The target is a CENP-V/GFA domain-containing protein from Vibrionales, with the sequence: MQTIKGFSIIINTGLTRSGAWMDINHIKERNIRSCECRCGAVNLVCRGEPQRTSVCHCYECQKRTGSVFGVQARFPIEQVTLNGEVTSFSRISDTGNEVTYQFCPKCGTTMLLQSVAAADFYVVPLGLFKEQDFPLPSFSVYEERKHGWVKFEHQMSHYN

The starting design is a 64-residue minibinder: GLFDKLTKADQKKLKKVIKMVLKKKKKRPGGAPVSPSEAIHLLDDEGFDDEAMNVALKVIDKVQ

The two are predicted to dock like this:
Amino acid sequence: MQTIKGFSIIINTGLTRSGAWMDINHIKERNIRSCECRCGAVNLVCRGEPQRTSVCHCYECQKRTGSVFGVQARFPIEQVTLNGEVTSFSRISDTGNEVTYQFCPKCGTTMLLQSVAAADFYVVPLGLFKEQDFPLPSFSVYEERKHGWVKFEHQMSHYN
Amino acid sequence: GLFDKLTKADQKKLKKVIKMVLKKKKKRPGGAPVSPSEAIHLLDDEGFDDEAMNVALKVIDKVQ
């Protein structure tokens, strides 16, 4: 049984099926990506594809990352399994809704964000994932706060 | 028009967001419009996908 790089599929029986052992239509549902905090005490298992990947230049995302923008993926909550102990921080966003951050109490890595208004979704910082072929961001927001030297090679929507 | 391109469910959600946008605009000095990123945040909280969000943003821009 082998896992083909870039795919998480059961391939033990696929060697005898011409073209069928890598069913493109089912790759999204079988993709499994794992990530962990800096110290390894907390991990996520994310099944399937995110609904969306985005870039955010707002000051809260800059503070959260300690960098000049955030990149995050939005998953339906049923696609995400959290393992390990986390602690939480909550704030009121610009939209007036409570946003909760769950992070590793040992190393401080932010694992999940969740808005009470969108409780069916988890938002996961993209930097937790090792896969360099993670789905590309479809838009970039709060660009009035973007550092001028930051440019993205791929085409996406840009918003101030 | 643009509004009618959305599903009935998204139309209901967009009406809710428009009320929020106009309320925020009314409270701002000079009635300044809600920015596209602020509107995206409100739409995102309602679960809009990328295609519907693009349509909704254009509607929101027109009503401000």
């Amino acid at each position: 049984m082998q896992t083909i790089k870039g795919f998480s599929i059961i391939i033990n029986t696929g060697l005898t099926r011409s073209g069928a052992w890598m069913d493109i239509n089912h790759i999204k549902e079988r993709n499994i990506r794992s990530c962990e905090c800096r110290c390894g005490a907390v991990n996520l298992v994310c099944r399937g594809e995110p609904q969306r990947t985005s870039v955010c230049h707002c000051y809260e995302c800059q503070k959260r990352t300690g960098s000049v923008f955030g990149v995050q993926a939005r998953f339906p909550i049923e696609q995400v399994t959290l393992n390990g102990e986390v602690t939480s921080f909550s704030r009121i966003s610009d939209t007036g809704n409570e946003v909760t951050y769950q992070f590793c109490p040992k190393c401080g890595t932010t694992m999940l964000l969740q808005s009470v208004a969108a409780a069916d979704f988890y938002v996961v910082p993209l930097g937790l994932f090792k896969e360099q072929d993670f789905p590309l961001p479809s838009f970039s927001v709060y660009e009035e706060r973007k550092h001028g030297w930051v440019k993205f090679e791929h085409q996406m929507s840009h918003y101030n | 028009g643009l509004f009618d391109k959305l599903t009935k469910a998204d139309q209901k959600k967009l009406k809710k967001v428009i009320k929020m946008v106009l309320k925020k605009k009314k409270k701002r000095p000079g009635g300044a419009p809600v920015s596209p990123s602020e509107a995206i945040h409100l739409l995102d909280d309602e679960g809009f996908d990328d295609e519907a969000m693009n349509v909704a943003l254009k509607v929101i821009d027109k009503v401000q």

The binder lays its second helix across target strands and loops. Binder P36, S37, I40 and L57 cover a largely hydrophobic patch of target F139, V141, Y142 and Y159. Binder D44 and D50 meet a basic patch of target R52 and R74, while binder K24, H41 and L42 reach the target loop bearing D94 and T95.

All structures and changes in binding described here come from computation, with none measured experimentally. Each variant is made from the working design, the best one so far, and substitutions always refer to the binder.

## Variant 1: P36R/N54E

P36, in helix 2, rests against target Y159, which N54 in helix 3 only grazes. The variant ranks lower than the starting design. R36 still lies against Y159, while E54 makes no lasting contact. Proline may suit this part of the helix better, but the contacts offer little explanation.

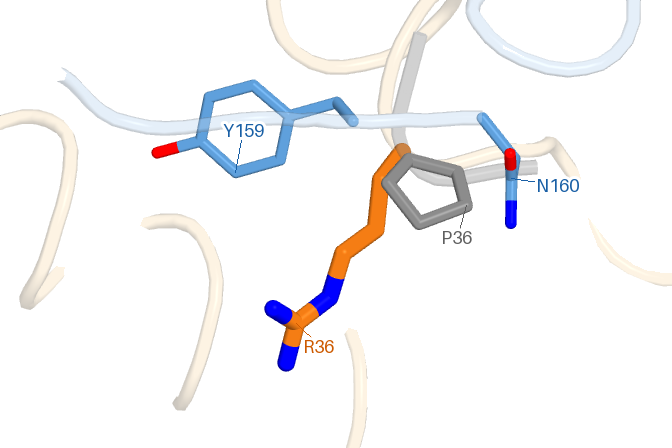
P36R is shown near target Y159 and N160, with the old side chain gray, the new one orange and target residues blue. These views use one predicted model apiece and draw its polar contacts as dashes; the text goes by what most predictions agree on, which may be fewer bonds.

## Variant 2: S37L/H41T

Both positions are in helix 2. S37 nestles against target V141 and Y142 and hydrogen-bonds to the target backbone at Y142, Y159 and N160. H41 touches target T95. This variant is far less likely to bind, by the model, and cannot be placed reliably. Leucine adds bulk and lacks serine's hydroxyl, a plausible cause, although H41T may contribute.

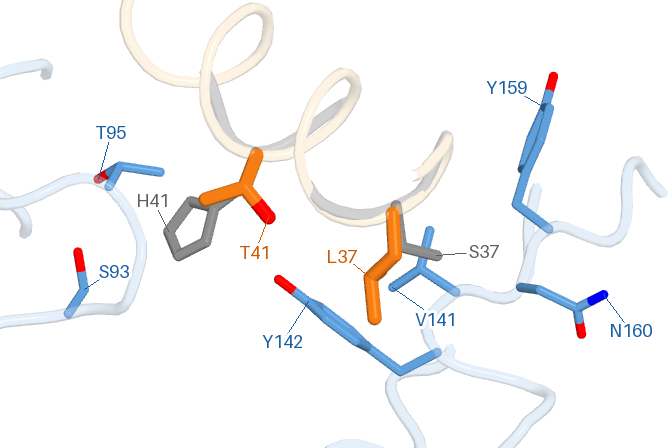
S37L/H41T is overlaid on the earlier pose, near target T95, V141, Y142 and N160.

## Variant 3: D45E/F48M/M53R

D45 in helix 2 hydrogen-bonds to target T95, N97 and S115 and touches A117. The backbone of loop residue F48 bonds to target R52, and M53 in helix 3 brushes target R52 and F139.

The result is expected to be a weaker binder. E45 retains only target N97 and A117, and M48 loses contact. R53 touches target F139 and bonds to Y159, but brings positive charge close to R52. That repulsion and the loss of hydrogen bonds probably outweigh the gains.

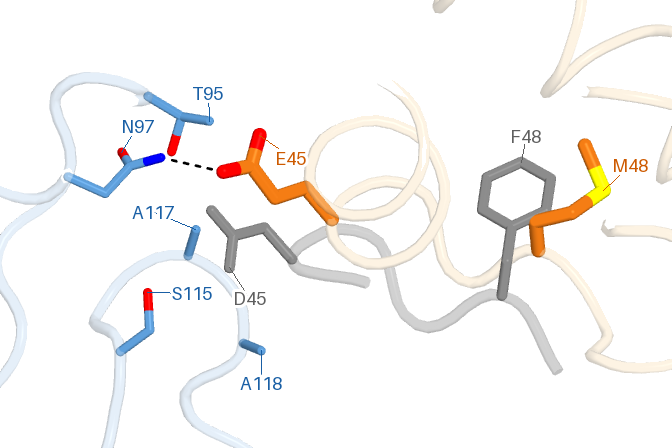
D45E/F48M is shown with target T95, N97, S115 and A117.

## Variant 4: S37Q/F48Y

S37 bonds to the target backbone, and F48 uses its own backbone to hold target R52. The variant ranks far lower, with no dependable binding arrangement. Glutamine can form hydrogen bonds, but may be too long to make them where serine does. The effect of Y48 cannot be separated out.

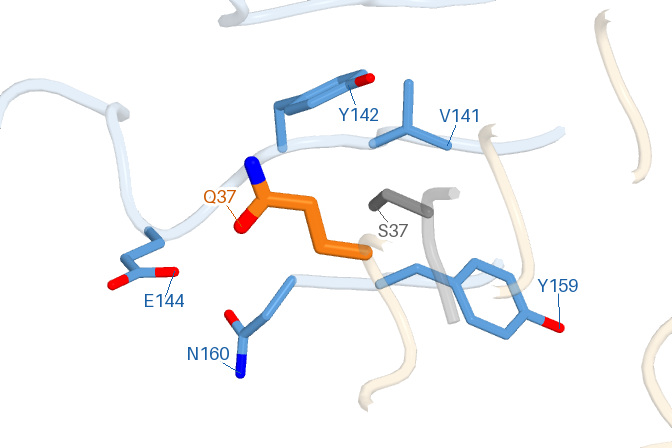
S37Q is shown among target V141, Y142, Y159 and N160.

## Variant 5: F48L/D49F/D50E

All these residues meet target R52: F48 through its backbone, its loop neighbor D49 glancingly, and D50 in helix 3 through a salt bridge. D50 also hydrogen-bonds to target S138. A much weaker binder is expected, and its placement is uncertain. E50 preserves the charge, so its extra length or the altered loop may be responsible.

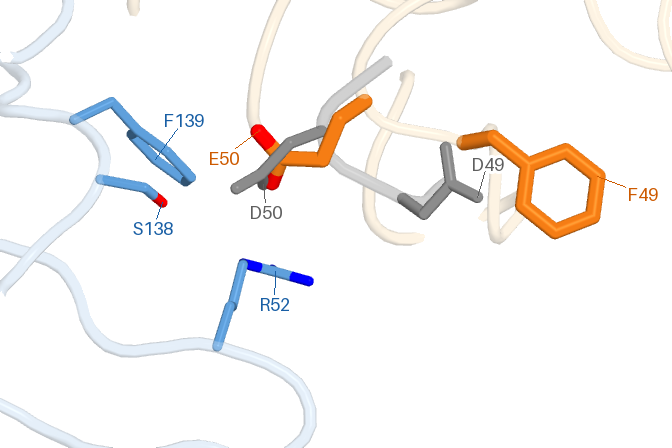
D49F/D50E is shown beside target R52, S138 and F139.

## Variant 6: E38S/G47E/D50L

E38 in helix 2 skims target Y142, loop residue G47 skims target R74, and D50 holds target R52 and S138. The variant ranks far lower and yields no trustworthy complex. Leucine cannot reproduce the polar interactions of D50, and replacing glycine may also strain the loop.

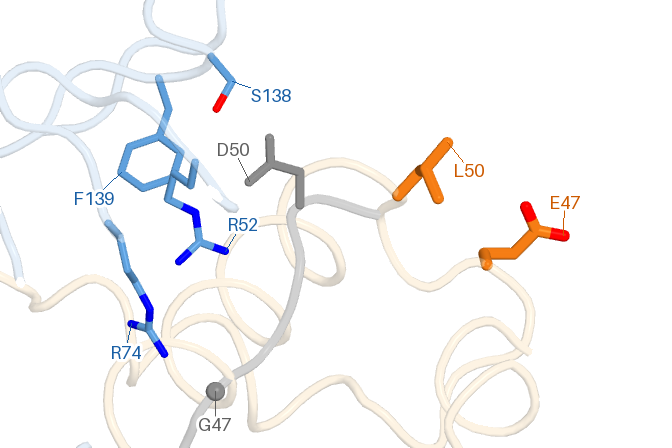
G47E/D50L is overlaid on the earlier pose, near target R52, R74 and S138.

## Variant 7: K24L/E38I/N54K

K24 in helix 1 hydrogen-bonds to the backbone of target D94. E38 and N54 have only marginal contact with target Y142 and Y159, respectively. The variant is expected to be a stronger binder and becomes the working design.

I38 now rests against target D94, while L24 grazes target D94 and T95, and K54 grazes target S157 and Y159. Binder D44 gains contact with target R74, although the hydrogen bonds from S37 to target Y159 and from D45 to target T95 disappear. Removing a negative charge near the acidic D94 may help, but no substitution can take the credit alone.

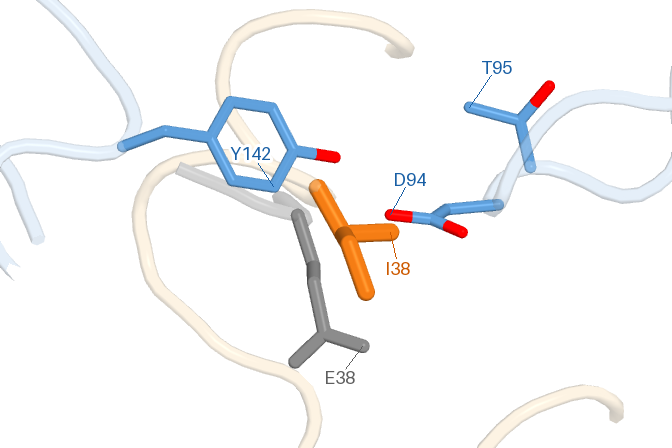
E38I is shown with target D94, T95 and Y142.

## Variant 8: S37E/I38E/H41K

In the new working design, S37 bonds to the backbone of target Y142 and N160, I38 contacts target D94, and H41 contacts target T95. By the model, this variant is far less likely to bind, and no clear pose emerges. The glutamates would bring negative charge to a snug site and to the vicinity of D94, which is probably unfavorable in both places.

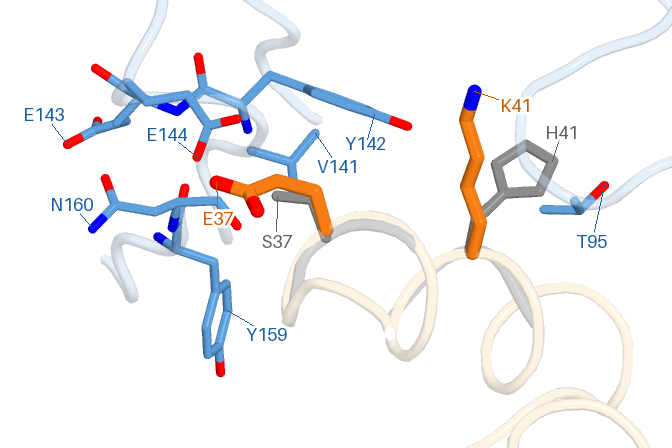
S37E/H41K is overlaid on the earlier pose, near target T95, Y142, E143 and E144.

## Variant 9: L42P/D50S

L42 in helix 2 leans on target T95, and D50 pairs with target R52. The variant ranks far lower and has no reliable placement. Proline tends to disrupt the interior of a helix, and serine cannot form a salt bridge, so either substitution could explain the result.

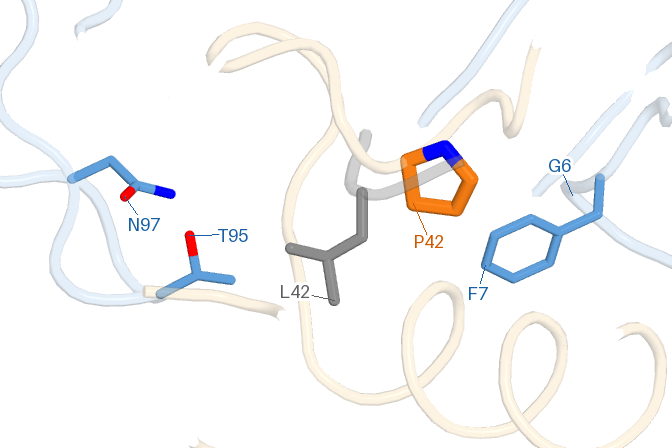
L42P is shown with target G6, F7, T95 and N97.

## Variant 10: S37E/I38E

S37 sits against target V141 and Y142, and I38 against target D94. This time H41 is retained. The variant is expected to be a much weaker binder, again without a credible complex. The glutamates are therefore enough to cause a large predicted loss without the H41K of variant 8.

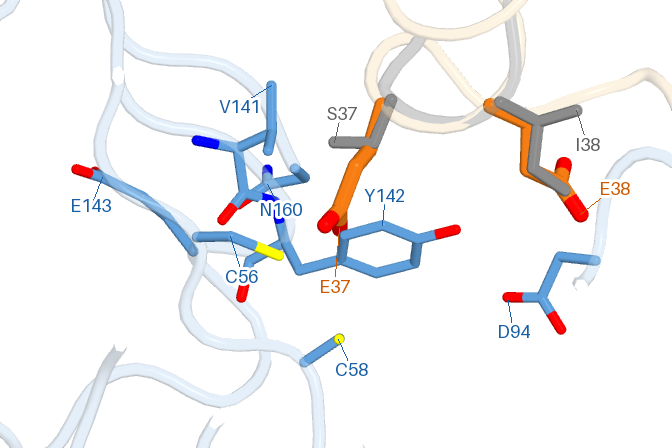
S37E/I38E is overlaid on the earlier pose, near target D94, V141, Y142 and E143.

## Variant 11: D44E/F48W

D44 in helix 2 forms salt bridges with target R52 and R74, and the F48 backbone also bonds to R52. The variant ranks far lower. The binder adopts a different pose in which neither E44 nor W48 keeps hold of the target. The arginines may require aspartate's shorter reach, or tryptophan may disturb the binder's loop.

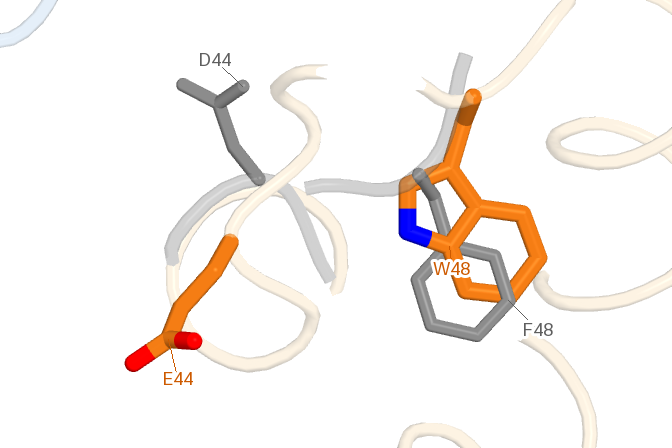
D44E/F48W is shown with the old binder overlaid on the new pose and no target residue close enough to draw.

## Variant 12: I38Y/D49S

I38 contacts target D94, while D49 lies at the fringe of target R52. The model finds this variant less likely to bind. Yet Y38 touches target D94 and T95 and bonds to the D94 backbone, and binder S37 and D45 regain the hydrogen bonds lost in variant 7. Looser contact between D44 and target R74, or less negative charge near R52, may offset these gains. Added contacts do not guarantee a better design.

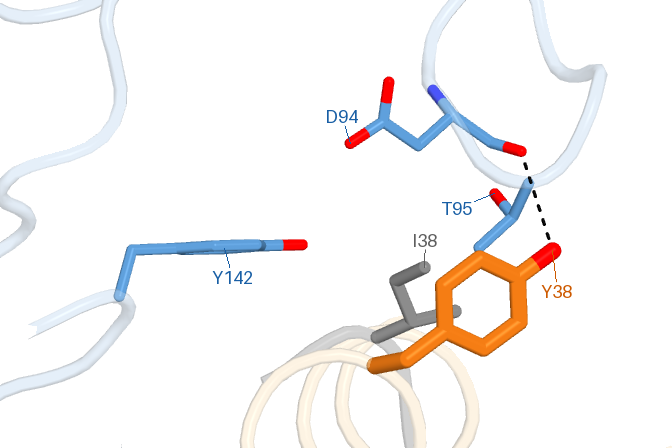
I38Y is shown beside target D94, T95 and Y142.

## Variant 13: S37V/D45L

S37 bonds to the target backbone, and D45 rests on target A117. The prediction is for a much weaker binder. The pose changes, leaving V37 against target V141 and L45 against target F121. Position 37 no longer makes its hydrogen bonds, which suggests that they help hold the helix in place.

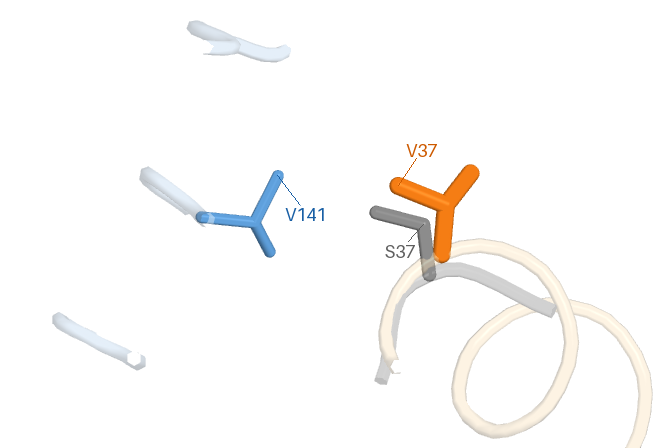
S37V is shown near target V141, with the old binder overlaid on the new pose.

## Variant 14: L42K/D45L

L42 touches target T95, and D45 touches target A117. The variant ranks about the same and is not carried forward.

K42 keeps the T95 contact and adds a salt bridge to target D94, while L45 disengages. Binder E46 picks up target R52, R74 and F139, but D44 loses its bridge to R52, and I38 and H41 lose contacts with the target loop. Gains and losses seem to cancel. Since D45L is tolerated here, S37V is the likelier cause of the drop in variant 13.

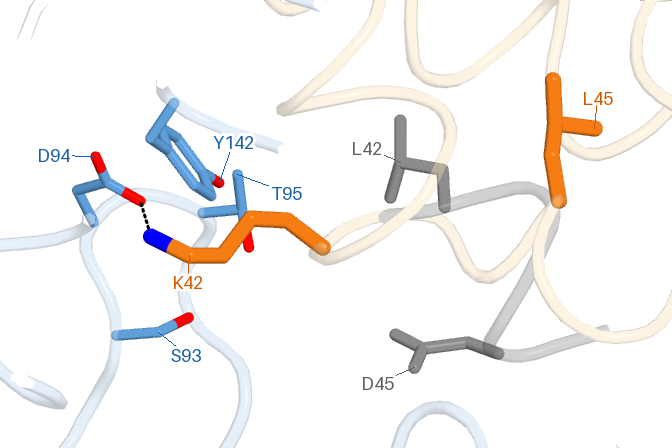
L42K/D45L is shown near target D94 and T95, with the old binder overlaid on the new pose.

## Variant 15: P36T/I38S

P36 lies against target Y159, and I38 against target D94. The variant ranks lower. T36 preserves the Y159 contact, but S38 only brushes the target, and H41 loses its hold on target T95. As in variant 1, removing proline may cost some local rigidity, though the polar S38 could also matter.

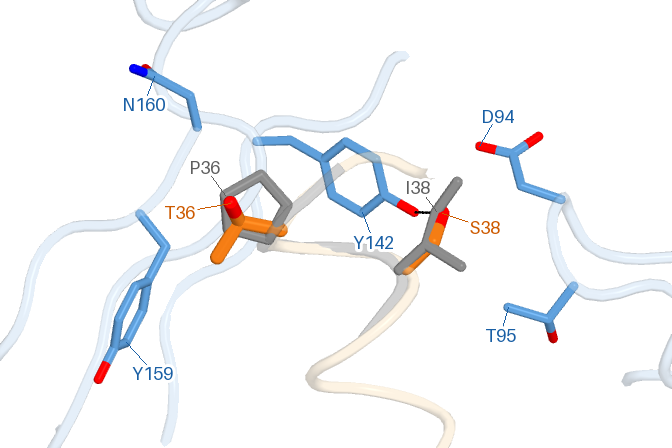
P36T/I38S is shown with target D94, T95, Y142 and Y159.

## Variant 16: S37A/D45E/F48R

S37 bonds to target Y142 and N160, D45 touches target A117, and the F48 backbone holds target R52. Binding is far less likely, by the model, and the pose is unresolved. Alanine should fit wherever serine does, which points to a role for the hydroxyl. However, R48 could also repel R52, and E45 may contribute.

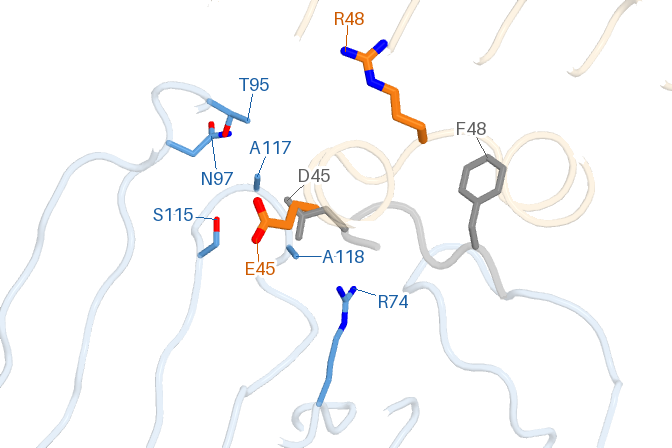
D45E/F48R is shown with target R74, N97, S115 and A117.

## Variant 17: S37F/I40L/D45V

I40 in helix 2 covers target F139, V141 and Y159. Nearby, S37 meets target V141 and Y142, and D45 meets target A117. The variant ranks far lower, with no convincing placement. Phenylalanine is probably too large for the serine's site, so little can be learned about the other substitutions.

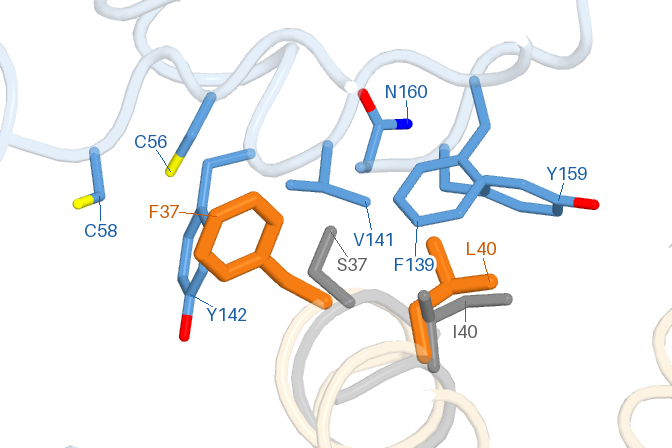
S37F/I40L is overlaid on the earlier pose, near target F139, V141, Y142 and Y159.

## Variant 18: M20Q/H41M

M20 in helix 1 has no persistent contact with the target, and H41 leans on target T95. The variant is expected to be a much stronger binder and becomes the working design.

Q20 stays off the interface, and M41 only grazes target T95, V141 and Y142. Elsewhere, S37 recovers its bond to target Y159, I38 reaches target T95, and D44 trades close packing against target R74 for F139 while keeping its salt bridges. Flexible methionine may let the helix settle better, but Q20 could act indirectly, and the contacts do not fully explain so large a gain.

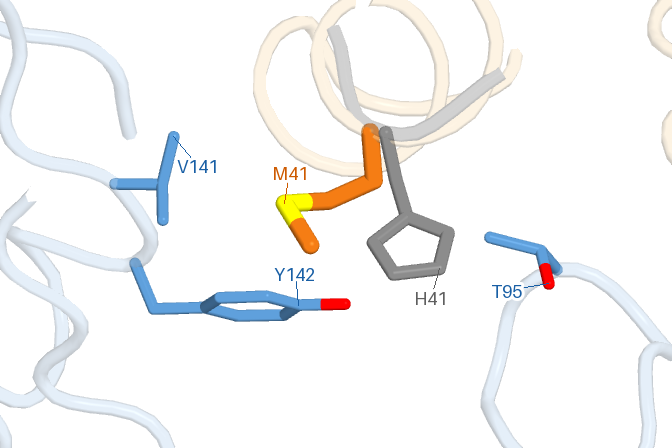
H41M is shown with target T95, V141 and Y142.

## Variant 19: K15L/I38A

K15 in helix 1 makes no lasting target contact, whereas I38 touches target D94 and T95. The variant is about as likely to bind, by the model, and is not adopted. A38 merely skims target T95 and Y142, and D44 gains contact with target R52. A large side chain at position 38 thus appears dispensable in this background.

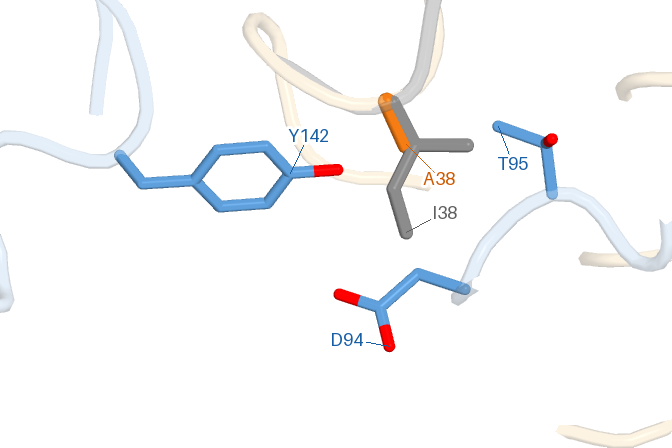
I38A is shown beside target D94, T95 and Y142.

## The final design

The best design overall is variant 18, which carries M20Q/K24L/E38I/H41M/N54K: GLFDKLTKADQKKLKKVIKQVLKLKKKRPGGAPVSPSIAIMLLDDEGFDDEAMKVALKVIDKVQ

It ranks far higher than the starting design, and its interface is predicted with confidence.

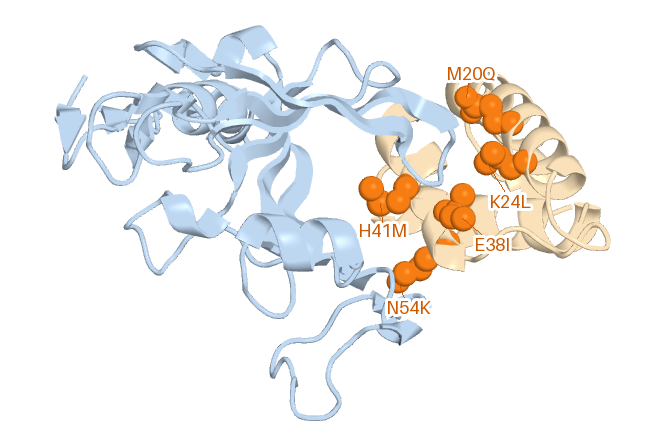
The final complex is shown with the target pale blue, the binder pale orange and the side chains that differ from the start as orange spheres.

## What the target favors

The predictions favor a small, hydrogen-bonding serine at binder position 37, against the backbone of target Y142, Y159 and N160. Every variant replacing it ranks far lower, although each also changes something else. Around it, the nonpolar binder residues P36, I40, M53 and L57 cover target F139, V141 and Y159.

At target R52 and R74, the predictions favor short acidic side chains at binder positions 44 and 50, supported by the backbone of F48. Even variants that keep the charge with glutamate fare poorly. Binder D45 also pairs with R74 in the final design, but appears more replaceable.

Near target D94 and T95, the favored design has nonpolar L24, I38, M41 and L42. This edge allows some variety, including alanine at 38 and lysine at 42, and both improvements include substitutions here. The predictions support varying this edge while avoiding replacement of P36 or S37, proline within helix 2, negative charge at 38, and added positive charge near target R52.